# Designing a minibinder for phosphocarrier protein HPr

Target, phosphocarrier protein HPr (possibly a single domain of it): MKIRLNDSTDATEIVSIANRFKNCDIDAQFGRYVIDLKSILGVLSFGLPKDIDINIMGPEIDIEIFNKAIKKWRV

Starting binder: SGFRRMVETFLELLERESPEAARKLRRILREAGDYDEEAVFEKLKEIVREMERDNPEYRGRIDRAVRRRNPMGLVQLYAEIEAAQ

Predicted starting complex, target first:
Amino acid sequence: MKIRLNDSTDATEIVSIANRFKNCDIDAQFGRYVIDLKSILGVLSFGLPKDIDINIMGPEIDIEIFNKAIKKWRV
Amino acid sequence: SGFRRMVETFLELLERESPEAARKLRRILREAGDYDEEAVFEKLKEIVREMERDNPEYRGRIDRAVRRRNPMGLVQLYAEIEAAQ
């Protein structure tokens, strides 16, 4: 899913959401660079605003819930 | 370089939260061919594998970063493990 994060408020919120999913690995990717979406420092290191690709791996129910929760940033 | 820019931004942020971890990471990055992406990957892979011995809860995440040849993932893992010490 491709999303747009505009500022540190967006980053803080999405990192908080990601940390609710203990059984999931969640990647944020820009170009060939990948960081853990659960890390606020990693997310901010992209330099916001930025369009990033989010990939979640884990139980299907968690993937569905997570993707719905971040849909408001979808581009 | 996009890798160097991301790592330098990461270091600036890390310095505010864990100055010692940031200082150690900067040294590692300079010694890894002055932020050379492949050299950073190989050097941090060695270092975080050693850190794994005392921090086994990170094994799964370390394995994934190594399998994907993800230098930013290793930068992030090093900083997380080091700051937790």

Every structure and binding outcome here is a computed prediction, not a measurement.

## Contacts with the target backbone

Binder Q76, on helix 5, hydrogen-bonds to the backbone of target D36 and rests against target D36 and S39. What does the mutation Q76R do?

The variant ranks far worse than the starting design, which remains the baseline. It cannot be placed reliably on the target, so there are no new contacts to inspect. Arginine may be too long, or unsuitably charged, for this close approach to the backbone.

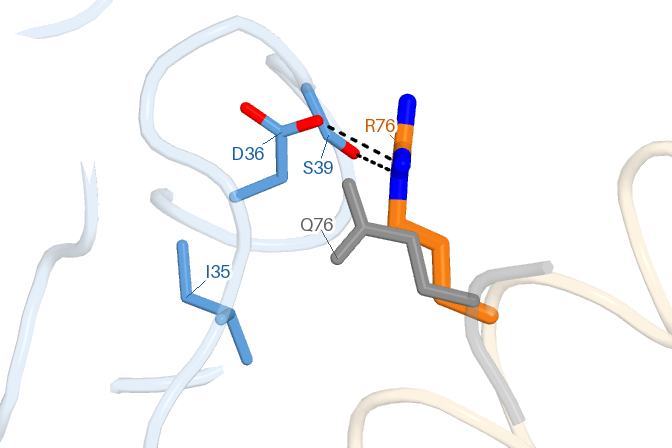
Q76R with target I35, D36 and S39, showing the old side chain in gray, the new one in orange and target residues in blue. Throughout, dashed lines are the polar contacts of just the one model drawn; the discussion ignores those that don't recur across predictions.

Binder N70, in a loop, touches target V34 and hydrogen-bonds to its backbone. How does N70D fare?

It is inferior by the score, with an uncertain binding position, and is dropped. Aspartate has nearly the shape of asparagine but cannot donate a side-chain hydrogen bond, which may be what the target backbone needs here.

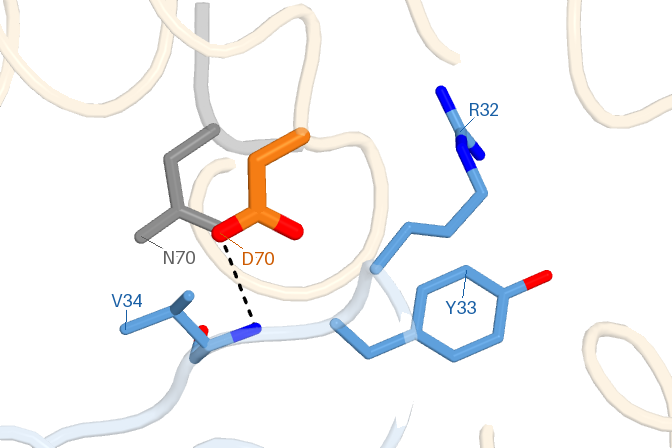
N70D beside target R32, Y33 and V34.

On helix 1, binder T9 lies against target S45. What follows from T9R?

This variant ranks better and becomes the baseline. The arginine keeps the contact with target S45, adds a hydrogen bond to its backbone and reaches target G47. A long side chain tipped with donors probably gets to backbone oxygens that threonine cannot.

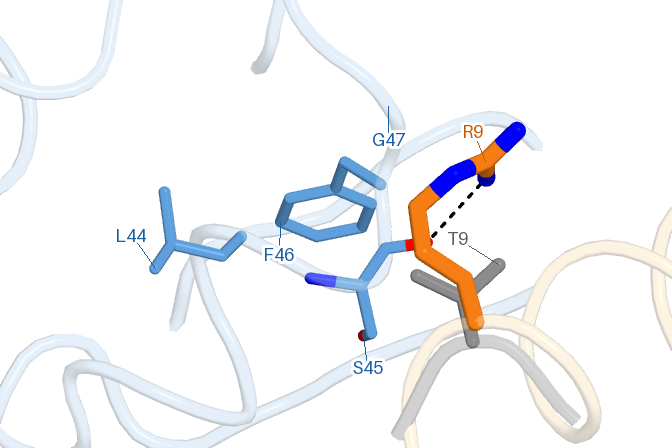
T9R with target L44, S45, F46 and G47.

## The helix 1 face and the charged contacts

Binder M6 touches target Y33, S45 and F46, binder L13 on the same helix meets target L44, and binder Q76 bonds to the backbone of target D36. What is the joint effect of M6K, L13E and Q76M?

The combination is predicted to be very harmful and is discarded. No dependable complex emerges. Charges replace two nonpolar contact residues while a side-chain hydrogen bond becomes impossible, and any of these changes could be responsible.

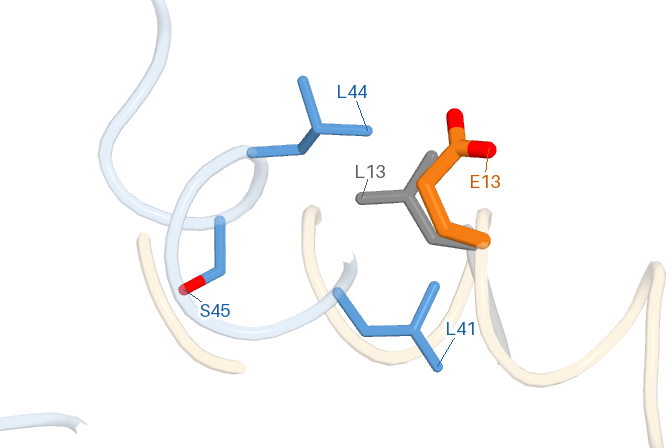
L13E near target L41, L44 and S45, with the variant overlaid on the earlier design's pose.

On helix 4, binder R64 and R68 both form salt bridges with target D27, and R64 also leans on target D25. How do R64P and R68M compare with the baseline?

The pair ranks worse and is not kept. Binder M68 finds target V34, but the proline makes no lasting contact. Losing the salt bridges is a plausible cause, and proline may also distort the helix.

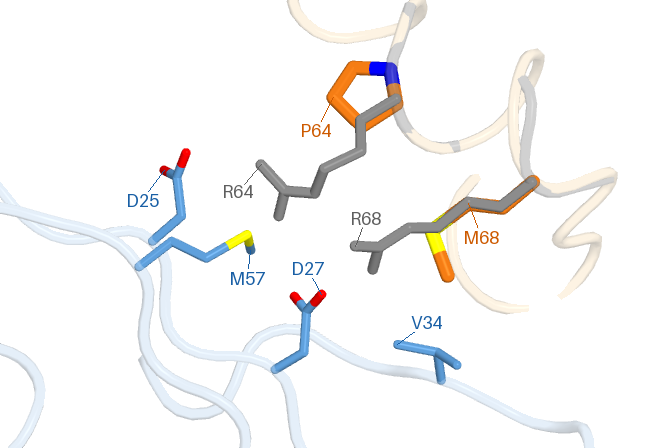
R64P and R68M with target D25, D27, V34 and M57.

In helix 1, binder F3 lies against target Y33 and makes a backbone hydrogen bond to it, while binder F10 covers target L41, G42 and S45. What happens with F3V and F10Y?

The variant is inferior by the score, so the baseline stands. The tyrosine keeps the same partners, whereas the valine only grazes target Y33. That makes F3V the likelier culprit, although neither mutation is isolated and contacts shift elsewhere too.

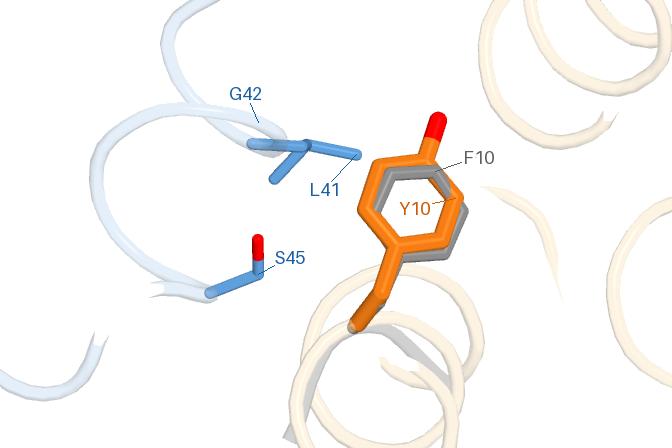
F10Y against target L41, G42 and S45.

Binder R9 bonds to the backbone of target S45 and reaches target G47. Further along helix 1, binder L14 touches target L41. Where do R9N and L14D leave the design?

It ranks far worse, and both mutations are dropped. The asparagine retains the backbone bond but loses target G47, and the aspartate hardly meets target L41. A carboxylate is probably a poor neighbor for that leucine, though this variant alone cannot divide the blame.

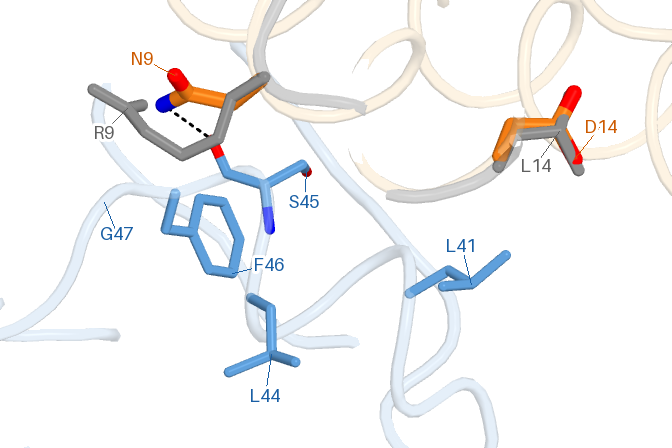
R9N and L14D with target L41, L44, S45, F46 and G47.

What about R9N alone, replacing the same arginine beside target S45 and G47?

It ranks worse, so arginine stays. The asparagine again bonds to target S45 without reaching target G47, suggesting that length matters. Binder M6 also loses target S45, and binder E37 loses a hydrogen bond to target Y33. The decline is smaller than in the previous variant, which implies that L14D does harm of its own.

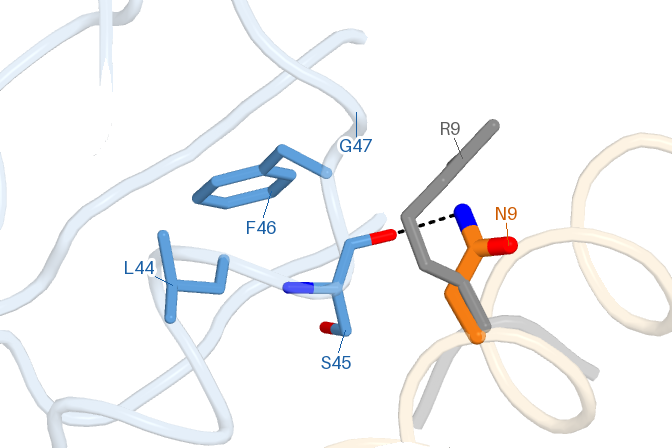
R9N beside target L44, S45, F46 and G47.

Binder F10 sits over target L41, G42 and S45. Binder E37, on helix 3, pairs with target R32 and hydrogen-bonds to target Y33, while binder R68 pairs with target D27. What do F10W, E37D and R68M do together?

They are predicted to be very harmful, and none is kept. The model finds no trustworthy placement. Tryptophan may be too bulky, aspartate may fall short of its partner, and methionine cannot form a salt bridge, but these effects cannot be separated.

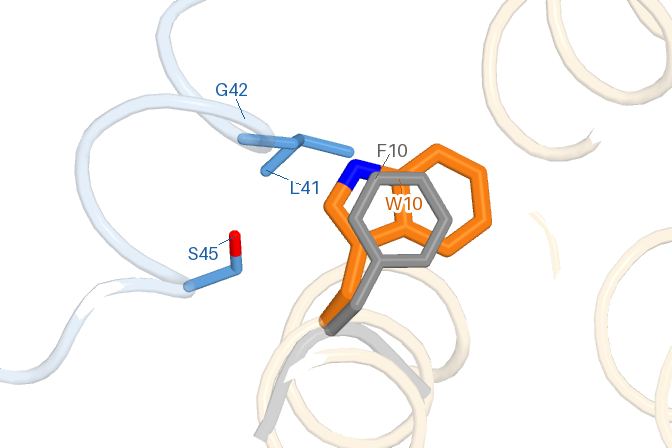
F10W with target L41, G42 and S45.

## Around target D25, Y33 and D36

Binder G60, on helix 4, has no consistent partner, and binder Q76 sits against target D36 and S39. How do G60R and Q76E fare?

The variant is far superior by the score, and both mutations join T9R in the baseline. Binder R60 forms a salt bridge with target D25. Binder E76 keeps the bond to the backbone of target D36, touches target I35 and hydrogen-bonds to target S39. Arginine plausibly suits the acidic patch, and a carboxylate is a good acceptor for backbone NH and serine hydroxyl groups, so either mutation or both may explain the gain.

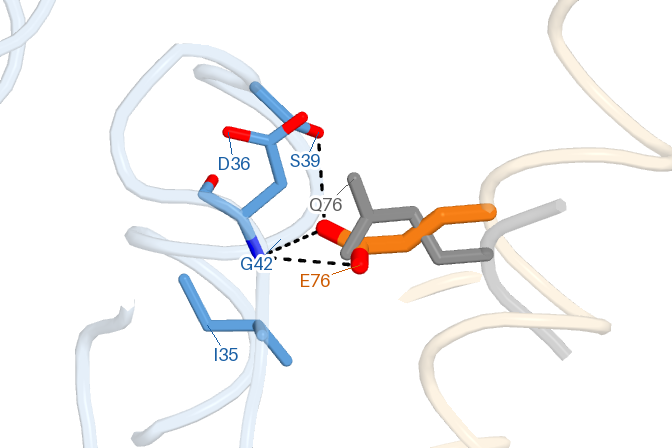
Q76E with target I35, D36, S39 and G42.

Binder M6 nestles among target Y33, S45 and F46. What is the effect of M6N?

The variant ranks far worse and is set aside. The asparagine only brushes target Y33 and S45 and misses target F46, while binder L14 loses target L41. A short polar side chain seems unable to fill this space between aromatic rings.

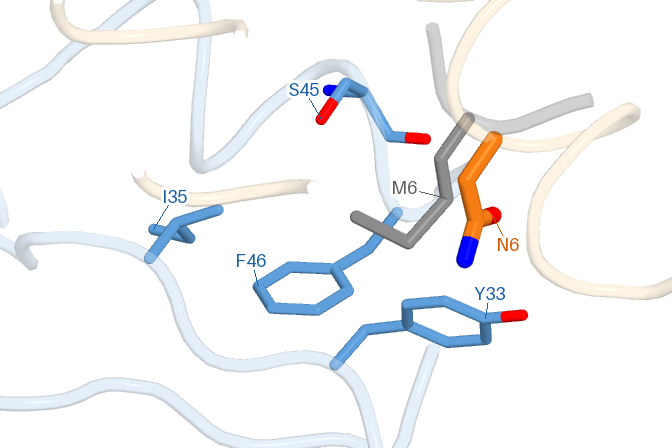
M6N among target Y33, I35, S45 and F46.

Binder E76 touches target I35 and hydrogen-bonds to target S39 and the backbone of target D36. How does E76Y compare?

It is far inferior by the score, so glutamate remains. The tyrosine contacts target I35, G42 and S45 and hydrogen-bonds to the last, but both original bonds disappear. Binder F10 also loses target G42, and binder L14 loses target L41, suggesting that the ring crowds helix 1.

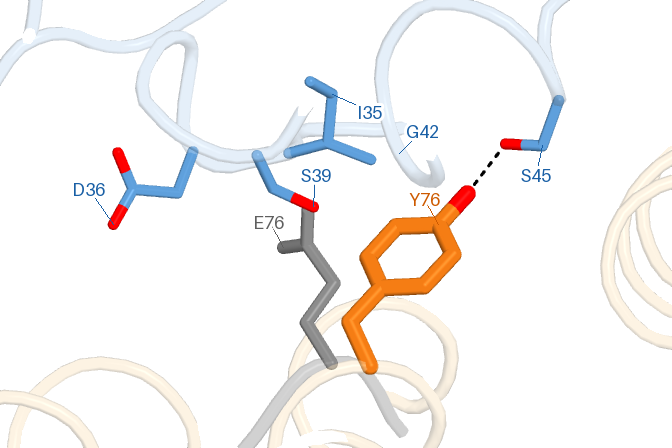
E76Y with target I35, D36, S39, G42 and S45.

Binder F3 meets target Y33 through both packing and a backbone hydrogen bond. What does F3G do?

The mutation is predicted to be very harmful and is rejected. The backbone bond survives, but the packing vanishes. The ring therefore seems important, although glycine may also loosen the start of the helix.

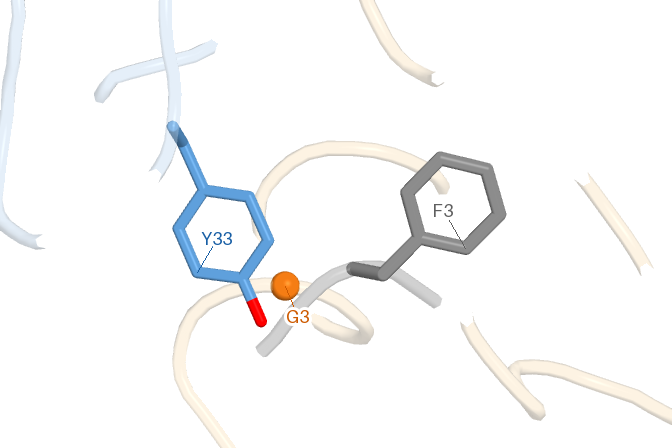
F3G next to target Y33.

Binder E37 forms a salt bridge with target R32, while binder R64 bridges to target D25 and D27 and touches target M57. What comes of E37Q with R64I?

The pair ranks far worse, leaving the baseline unchanged. The glutamine only skims target R32 and Y33, and the isoleucine has no stable partner. Both mutations remove a complementary charge, which probably explains the drop, though their shares are unknown.

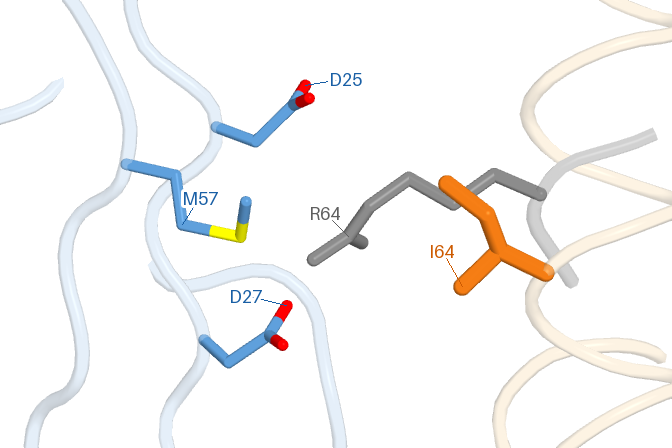
R64I with target D25, D27 and M57.

In the current baseline, binder N70 makes only light contact with target V34. How does N70Y fare in this loop?

The variant is far inferior by the score and is discarded. Its position on the target is unresolved, and the faint original contact does not explain so large a loss. Taken with N70D, the result suggests that the loop needs a small, neutral polar residue, perhaps for its own shape.

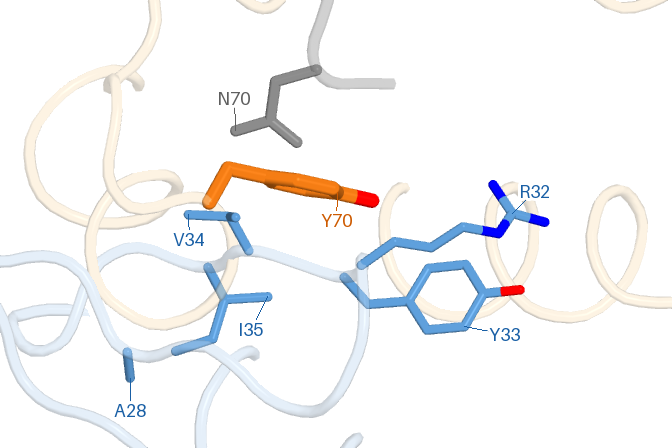
N70Y near target A28, R32, Y33, V34 and I35, with the variant overlaid on the earlier design's pose.

## From target D36 to the L41–F46 helix

Binder R9 bonds to the backbone of target S45 and F46. Binder R61, on helix 4, forms a salt bridge with target D36, and binder E76 bonds to target D36 and S39. What results from R9N, R61W and E76M?

Together they are predicted to be very harmful, and none is carried forward. The asparagine holds only target S45, the tryptophan scarcely reaches target D36, and the methionine lies against target I35 and G42 without hydrogen bonds. Binder F10 also loses target G42 and S45. The accumulated loss of polar contacts is a likely cause.

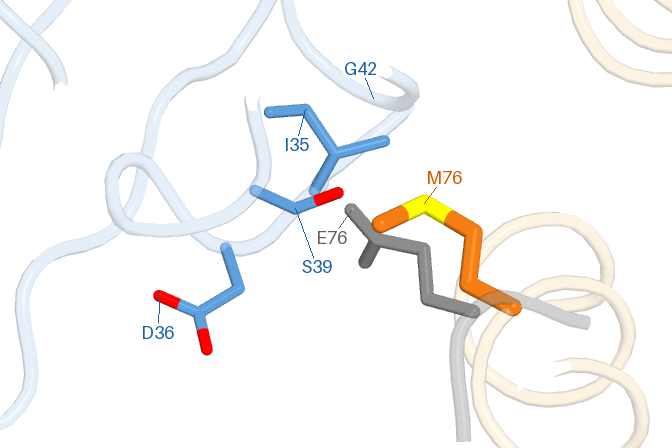
E76M with target I35, D36, S39 and G42.

The ring of binder F10 spans target L41, G42 and S45. What happens with F10K?

It ranks far worse and is dropped. The lysine touches only target L41, which binder L14 no longer reaches. Glycine leaves the target helix exposed at G42, and a broad ring probably covers that surface better than a slender charged chain.

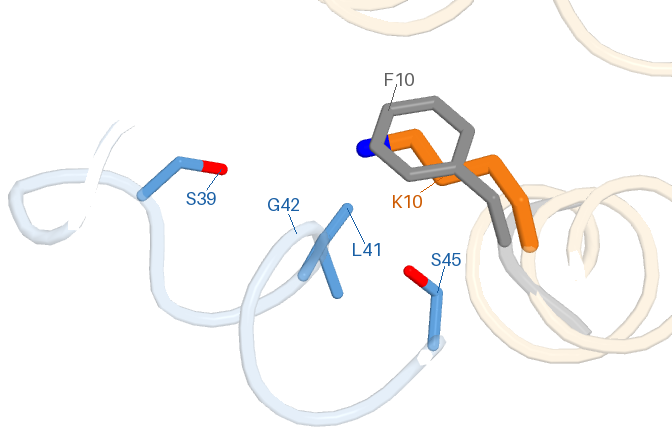
F10K beside target S39, L41, G42 and S45.

Binder M6 contacts target Y33, S45 and F46, binder F10 contacts target L41, G42 and S45, and binder P71, on helix 5, has no regular partner. How do M6L, F10Y and P71A fare together?

The variant is superior by the score and becomes the baseline. The leucine and tyrosine keep their predecessors' partners, and the alanine still has none. Binder L13 gains target S45, while binder E76 loses its bond to target S39. These contacts do not clearly explain the gain, which may reflect a closer fit or a steadier helix. Tyrosine is tolerated here, supporting the earlier suspicion of F3V.

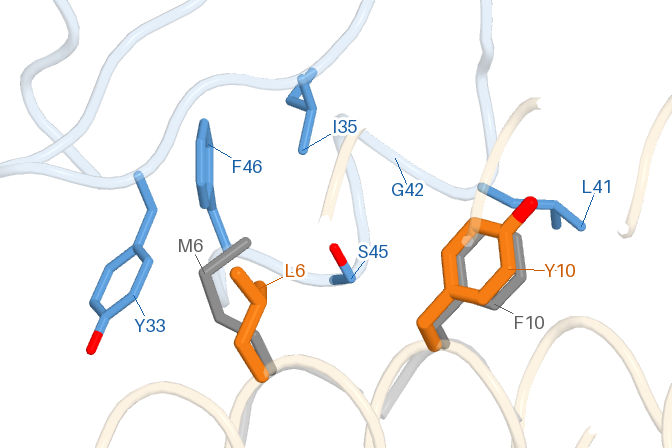
M6L and F10Y with target Y33, I35, L41, G42, S45 and F46.

## The whole interface

This last variant is the best overall. It carries M6L, T9R, F10Y, G60R, P71A and Q76E, ranks far better than the start and has a confidently predicted interface.

Final binder: SGFRRLVERYLELLERESPEAARKLRRILREAGDYDEEAVFEKLKEIVREMERDNPEYRRRIDRAVRRRNAMGLVELYAEIEAAQ

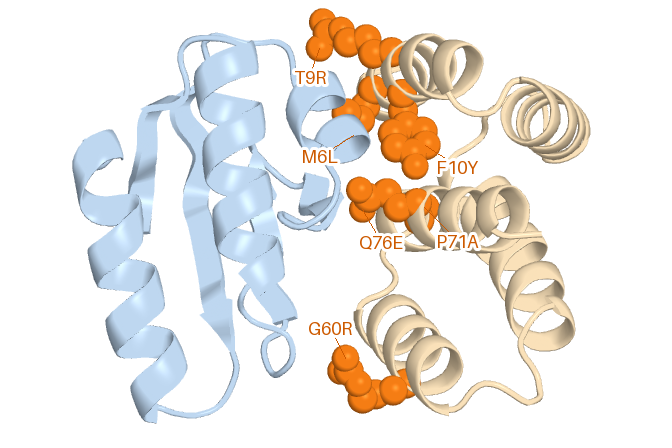
The final complex, with the target in pale blue, the binder in pale orange and side chains that differ from the start as orange spheres.

The predictions favor a largely nonpolar face on binder helix 1, laid over target Y33 and the target's L41–F46 helix. That means phenylalanine at binder position 3, leucine or methionine at 6, tyrosine or phenylalanine at 10, and leucines at 13 and 14. At its edge, arginine at 9 reaches the target backbone.

They also favor complementary charges, with arginines at binder positions 60, 61, 64 and 68 facing target D25, D27 and D36, and binder E37 facing target R32, although this evidence comes from combined mutations. Binder N70 and E76 hold the backbone of target V34 and D36, while the untested binder M72 rests on target I35.

The predictions disfavor small or charged replacements in the nonpolar face, removal of salt bridges, aspartate or tyrosine at binder position 70, and arginine, tyrosine or probably methionine at 76.